# Nanobody replacements against a Telluribacter response regulator

The starting design was a 119-residue nanobody that had no reliable position on its target, a response regulator transcription factor from Telluribacter, possibly just one domain of it. All structures and outcomes here were computed, and no binding was measured.

Target sequence: MSVILVYEDDLHLQELLIQVVRKEFTVCIGKNPQQMQEEVNEVGPALILLDNMMEADVAREVLADYRAETPSPIPVVLFTAHANGASIAEYIGADDYIAKPFQLLELRRKLRELAKKGQ

Starting nanobody: EVQLQESGGGLVQAGGSLRLSCAASGRSIRDLVMGWFRQAPGKEREFVAEIVAEVDFTYYADSVKGRFTISRDNAKNTVYLQMNSLKPEDTAVYYCAAKELFAAPYTYWGQGTQVTVSS

The predicted pose of the binder on its target:
């Protein structure tokens, strides 16, 4: 089963995501996004899902550092309810975004597509 | 665009049981977080229970764990709250609510149904 590395600090939302995708993905909860390269090396994920847990300027620096240190980076996807999700994803340098509202079938399809690209 | 209609409230003696229903229309409950809240006179509205209907993920307030059960029927687009071992402290208006997955606030609300538990 492919692994998704998830950065989310709300424990309730962590549990929800684990249950929503458990049939297709193993979820690993990231501890520190500023150590993203180390955690990617330990976990071996197909996809990184970044919930909106830090300021956009901080996220931009984190992703820039990650990509500078990683010759073949894993896709990073912004998971957001913001109306400006596409613009925020572009600003921080995320590879894609998943916006609400969505159907669960479409969420799972998108995750499958993105995880495949990370291979 | 989601409409929610509660039913099943009434008067019941302490120790008794009641089952509330919430019929949803406009969208499938499969793509929503569905919840129950309650508000006693003079008190703030408080969370009771929630379900992600597609995956049977449930979460309960500590005050109702073991006594209340949230469930759903996706074909009828309906959620239920089975309330057992009722106490006078459970007396409140009970509201069905819904929100987008991974959203913080509940945004869709029913009109409420009164539950009165007599001693």
């Amino acid at each position: 089963m492919s692994v998704i590395l998830v950065y989310e600090d709300d424990l309730h939302l962590q549990e929800l995501l684990i249950q929503v995708v458990r049939k297709e993905f193993t979820v690993c909860i990231g501890k520190n996004p500023q150590q993203m390269q180390e955690e990617v090396n330990e976990v071996g994920p197909a996809l990184i899902l970044l919930d909106n847990m830090m300021e956009a300027d901080v996220a931009r620096e984190v992703l820039a550092d990650y990509r500078a240190e990683t010759p073949s980076p894993i896709p990073v996807v912004l998971f957001t309810a913001h109306a400006n999700g596409a613009s925020i994803a572009e600003y921080i340098g995320a590879d894609d975004y998943i916006a609400k509202p969505f159907q669960l079938l479409e969420l799972r399809r998108k995750l499958r597509e993105l995880a495949k690209k990370g291979q | 665009e989601v409409q929610l209609q509660e039913s099943g409230g009434g008067l019941v003696q302490a120790g008794g049981s009641l089952r509330l229903s919430c019929a949803a229309s406009g969208r499938s409950i499969r793509d929503l977080v569905m919840g129950w809240f309650r508000q006693a006179p003079g008190k703030e509205r408080e969370f009771v229970a929630e379900i992600v209907a597609e995956v049977d993920f449930t979460y309960y307030a500590d005050s109702v764990k073991g006594r209340f059960t949230i469930s759903r029927d996706n074909a009828k687009n309906t959620v239920y709250l089975q309330m057992n071992s009722l106490k006078p402290e459970d007396t409140a208006v009970y509201y069905c609510a819904a929100k987008e997955l991974f959203a913080a606030p509940y945004t869709y609300w029913g009109q409420g149904t009164q539950v009165t538990v007599s001693s």

Residues are numbered sequentially along each chain, not by an antibody scheme. Each design was built on and compared with the baseline, the best design up to that point.

## E100L

E100L, in CDR3, was predicted to bind worse than the start. It exchanged an acid for a hydrophobic side chain, but neither version docked convincingly, so no contact explained the drop.

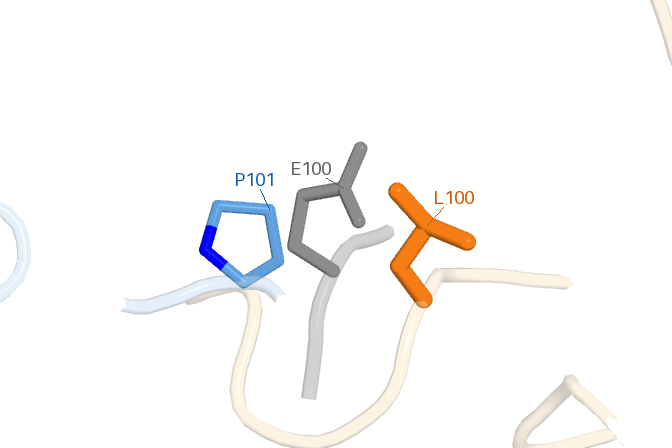
E100L is shown near target Pro101, with the old side chain gray, the new one orange and target residues blue. Only one of the repeated predictions is pictured each time, with dashes for its possible hydrogen bonds; the description keeps to bonds found in a majority of the models.

## V55S/E100F

This pair was inferior by the score. CDR2 received a small polar residue and CDR3 an aromatic one. The binder still lacked a settled position, and the two effects could not be separated.

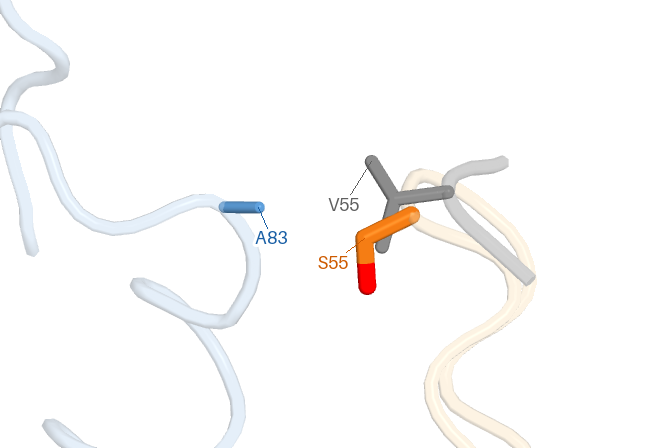
V55S is shown near target Ala83, with the old binder laid onto the new pose.

## F57I/L101F

Predicted binding was worse with F57I/L101F, which removed a ring from CDR2 and added one to CDR3. Again there was no dependable interface to interpret.

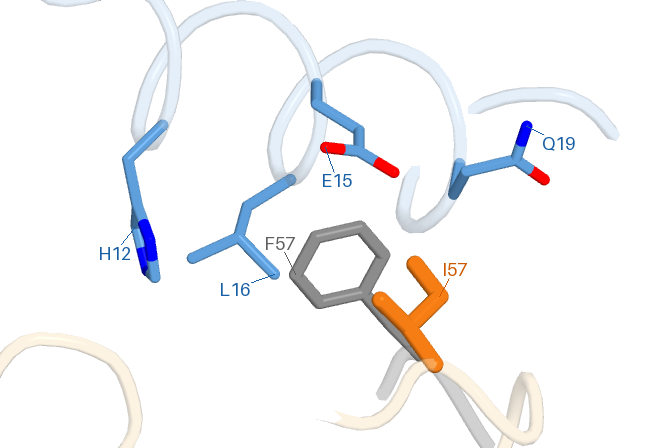
F57I is shown with target His12, Glu15, Leu16 and Gln19.

## A103G

A103G was predicted to bind better and became the baseline. The binder now had a definite pose, with Gly103 in CDR3 grazing target Pro101. So light a contact hardly explained the gain. More plausibly, losing the methyl group gave the loop room or backbone freedom to settle.

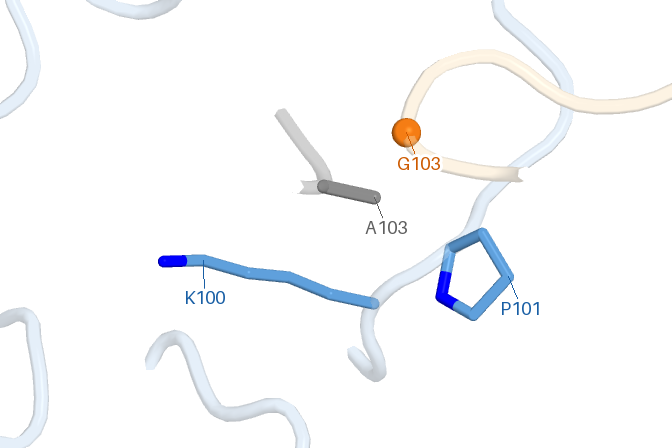
A103G is shown with target Lys100 and Pro101.

## V55H/G103S

Together these replacements were far inferior by the score. Binder Val55 had lightly touched target Val20, Leu104 and Arg108, and Gly103 had brushed target Pro101, but the pose was now uncertain. A polar ring may have suited that largely hydrophobic patch poorly, or serine may have undone glycine's benefit.

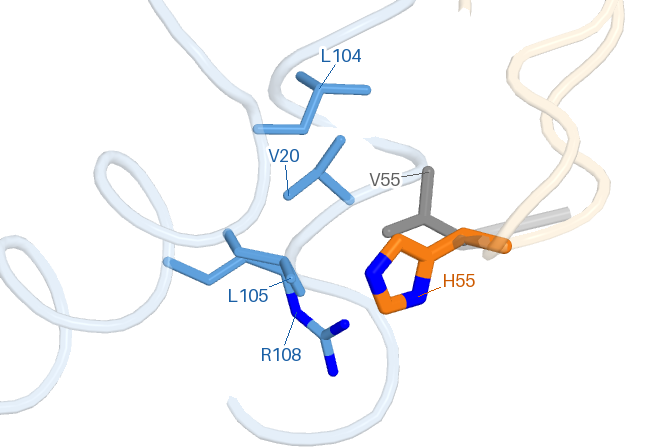
V55H is shown with target Val20, Leu104, Leu105 and Arg108, the variant laid onto the earlier design's pose.

## F57M/Y59E

The model predicted worse binding for F57M/Y59E. In CDR2, Phe57 had lain against target His12, Glu15, Leu16 and Gln19, and Tyr59 against His12 and Glu15. The variant had no clear pose. Losing both rings from this helix, or placing an acid near Glu15, could have been responsible.

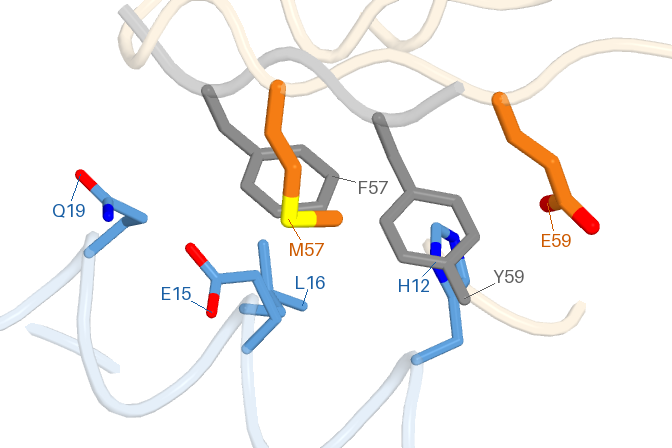
F57M and Y59E are shown with target His12, Glu15, Leu16 and Gln19.

## F102P

F102P was predicted to bind far better and was carried forward. The binder's Phe102, in CDR3, had contacted target His12, Leu13, Leu16 and Phe102. Proline kept Leu16 and Phe102, gave up the other two and added Leu104. The backbone-to-backbone hydrogen bond with target Phe102 survived.

Other contacts shifted too. Binder Phe47 and Glu50 reached target His12, Glu54 moved from target Leu105 to Leu104, and Val52 lost its firm contact with Leu104. Proline may have stiffened the loop while its smaller ring left room for the binder to close on His12.

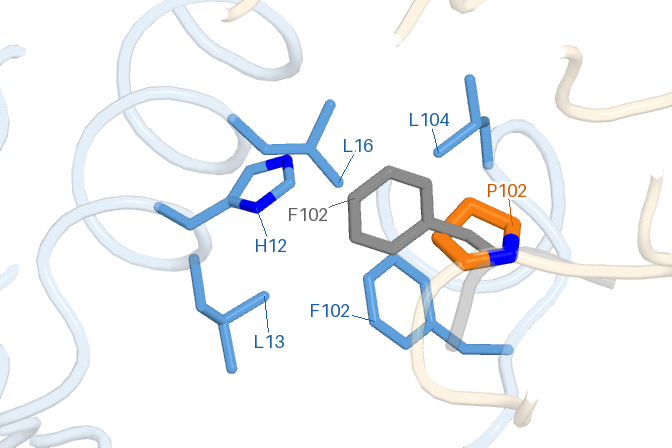
F102P is shown with target His12, Leu13, Leu16, Phe102 and Leu104.

## V52S

By the score, V52S was far inferior. Val52 in CDR2 had only skimmed target Leu16 and Leu104, yet serine left the binder without a credible pose. The valine may have supported the loop or sheltered those leucines in a way a small polar residue could not.

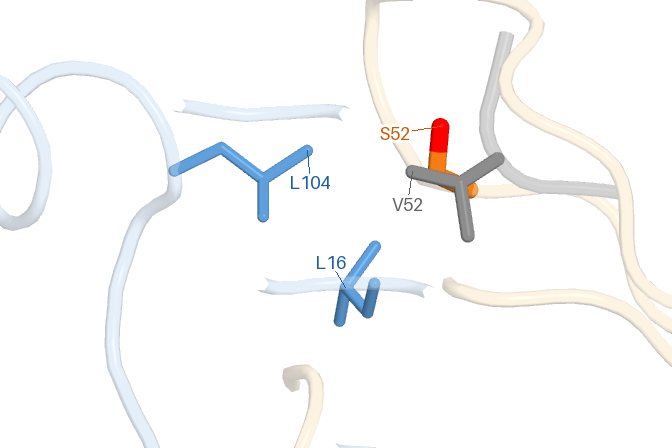
V52S is shown with target Leu16 and Leu104.

## F57G/A104V

This design was predicted to bind far worse, and its placement became unreliable. Glycine removed the binder ring that had covered target His12, Glu15, Leu16 and Gln19. Valine added branching where Ala104 in CDR3 had rested on target Pro101. Either lost packing or crowding could have done the damage.

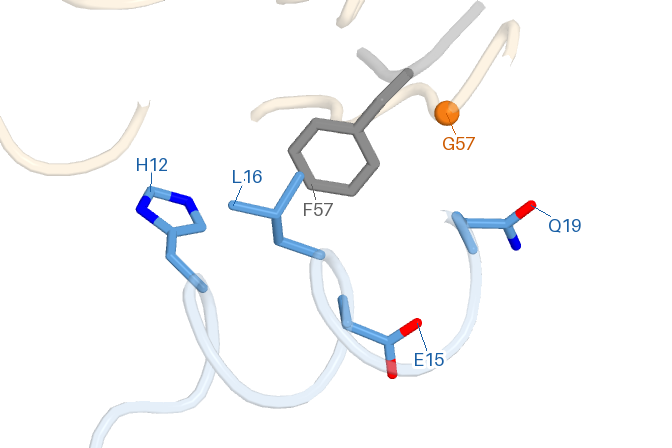
F57G is shown with target His12, Glu15, Leu16 and Gln19.

## E54F

Far worse binding was predicted for E54F. Glu54 in CDR2 had leaned on target Leu104, which might have seemed to invite a hydrophobic residue, but with phenylalanine no clear pose remained. The rigid ring perhaps could not fit where glutamate's flexible stem had.

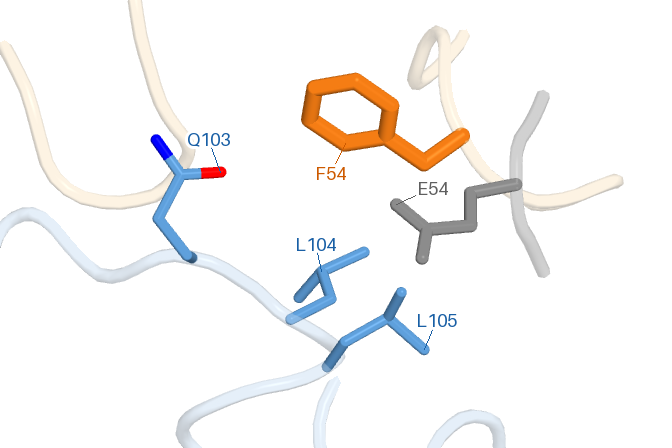
E54F is shown with target Gln103, Leu104 and Leu105.

## V52T/V55I

These two CDR2 replacements proved far inferior by the score, with no stable docking. Binder Val52 had grazed target Leu16 and Leu104. Val55 had contacted target Gln19, Val20 and Leu104, with a backbone hydrogen bond to Gln19. Threonine kept valine's shape but added a hydroxyl, making it a suspect after V52S, though this pair alone could not establish that.

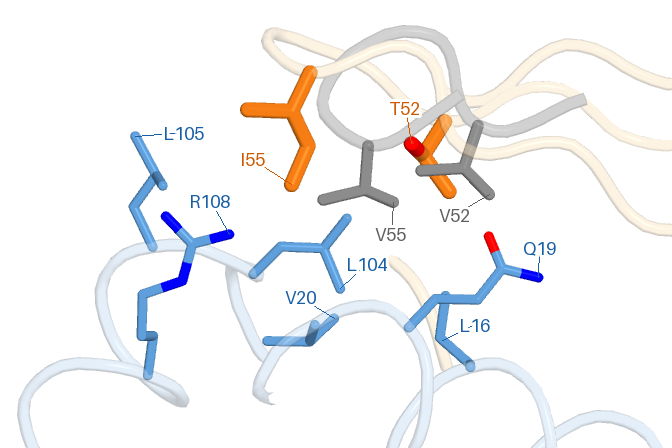
V52T and V55I are shown with target Leu16, Gln19, Val20, Leu104, Leu105 and Arg108.

## E54D

E54D was predicted to bind far worse. Aspartate kept the charge but was one methylene shorter, and the pose in which binder Glu54 met target Leu104 no longer held. Taken with E54F, this suggested that reach and flexibility mattered and that charge alone was insufficient.

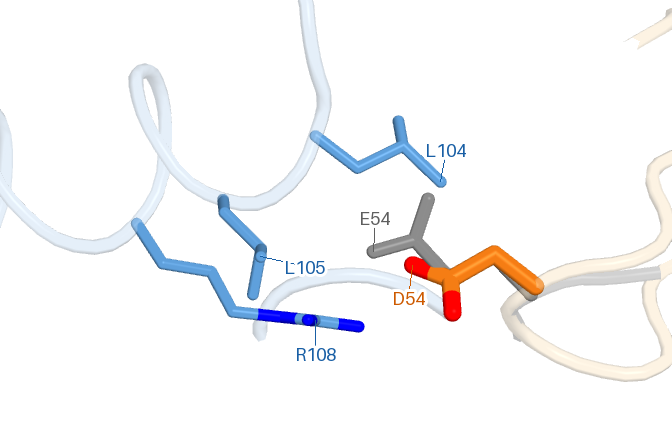
E54D is shown with target Leu104, Leu105 and Arg108.

## A104Y

The score placed A104Y far below the baseline. Binder Ala104 had fitted against target Pro101, whereas tyrosine gave no trustworthy pose. The spot probably had little spare room, consistent with the earlier design containing A104V.

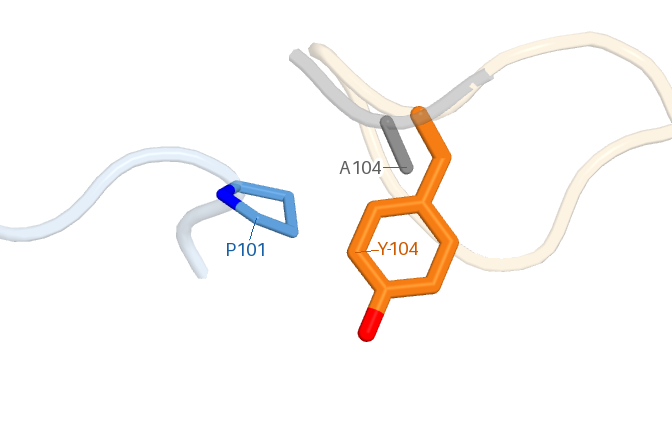
A104Y is shown with target Pro101.

## Y59F

Predicted binding stayed about the same with Y59F, and it was not kept. Binder Phe59 retained tyrosine's contacts with target His12 and Glu15 and also touched Leu11. The hydroxyl appeared dispensable as long as the ring remained.

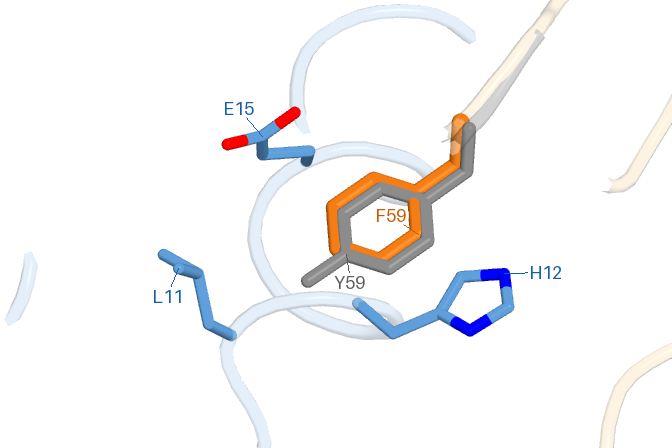
Y59F is shown with target Leu11, His12 and Glu15.

## V33I/V55I

This design was superior by the score and became the baseline. Position 33 in CDR1 made no consistent target contact before or after. Binder Ile55 kept valine's contacts with target Gln19, Val20 and Leu104 and its backbone hydrogen bond to Gln19.

The unchanged contacts did not explain the gain. An extra carbon might have improved packing within the binder or against the target, but neither replacement was tested alone. Ile55 could evidently be accommodated, which pointed further toward Thr52 as the trouble in V52T/V55I.

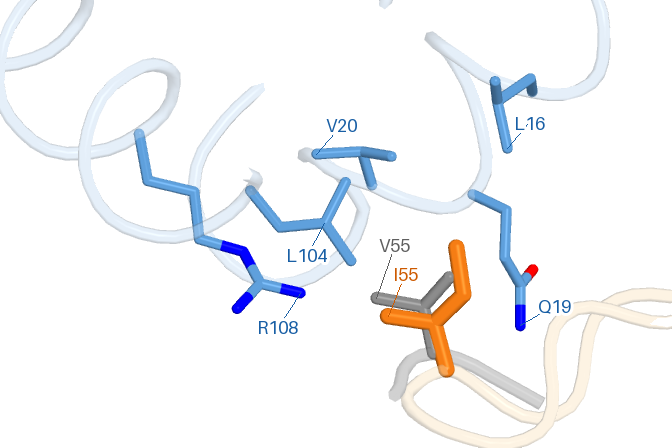
V55I is shown with target Leu16, Gln19, Val20, Leu104 and Arg108.

## Y59N

With Y59N, the binder was predicted to bind far worse and lost its defined position. Its Tyr59 had by then spanned target Leu11, His12 and Glu15. Since phenylalanine had been tolerated, asparagine most likely lacked the broad ring surface that this part of the helix favored.

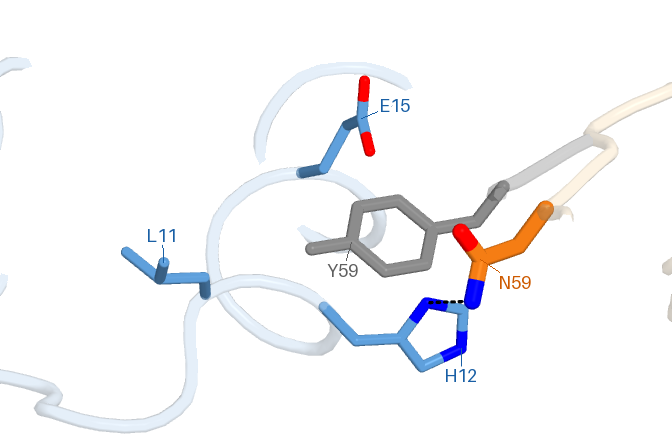
Y59N is shown with target Leu11, His12 and Glu15.

## V52I/E100K

This pair was roughly level by the score, so the baseline stood. Binder Ile52 just reached target Leu16, as valine had, while Ile55 lost its contact with target Val20. Position 100 had no persistent target contact with either charge. Unless the effects cancelled, position 52 accepted a larger hydrophobic residue and the charge at 100 mattered little.

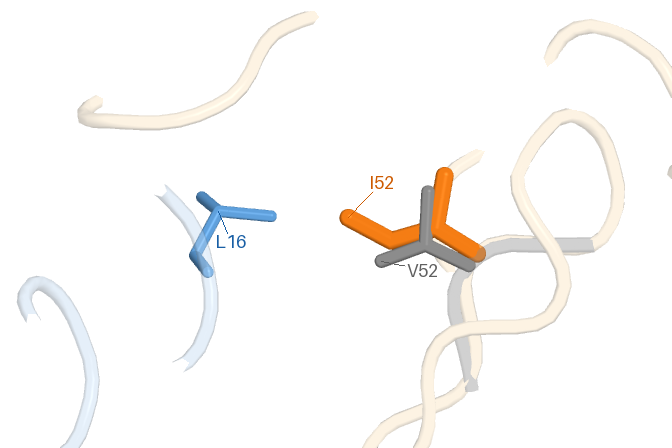
V52I is shown with target Leu16.

## The best design

The best design carried V33I/V55I/F102P/A103G. It was predicted to bind far better than the start, with moderate confidence in the modelled interface.

Final nanobody: EVQLQESGGGLVQAGGSLRLSCAASGRSIRDLIMGWFRQAPGKEREFVAEIVAEIDFTYYADSVKGRFTISRDNAKNTVYLQMNSLKPEDTAVYYCAAKELPGAPYTYWGQGTQVTVSS

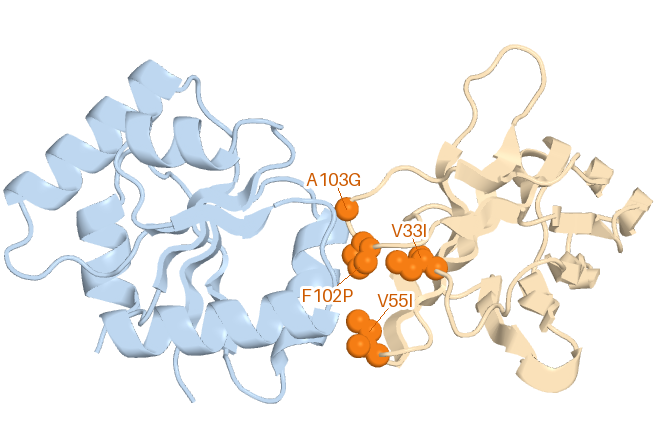
The final complex is shown with the target pale blue, the binder pale orange and side chains that differ from the start as orange spheres.

## What the target wants

The predictions favored covering the target helix from Leu11 to Val20 together with the stretch from Pro101 to Leu104. On the helix, binder Phe57 and Tyr59 supplied flat aromatic surfaces, with phenylalanine serving equally at 59. Framework Phe47 and CDR2 Glu50 met target His12, the latter through a hydrogen bond, though neither was varied. Binder Ile55 linked the two regions by contacting target Gln19, Val20 and Leu104. Nearby, the model preferred glutamate at binder position 54 and valine or isoleucine at 52.

In CDR3 the predictions favored compact residues: proline at 102, against target Leu16, Phe102 and Leu104 with its backbone hydrogen bond intact, then glycine at 103 and alanine at 104. Binder Leu101 lay along target Pro101, Phe102 and Gln103.

The predictions argued against small polar residues at binder positions 52 and 59, aspartate or phenylalanine at 54, and bulk at 104. Removing the ring at 57 or putting a polar residue at 55 also looked unfavorable, although those replacements were only tested alongside others.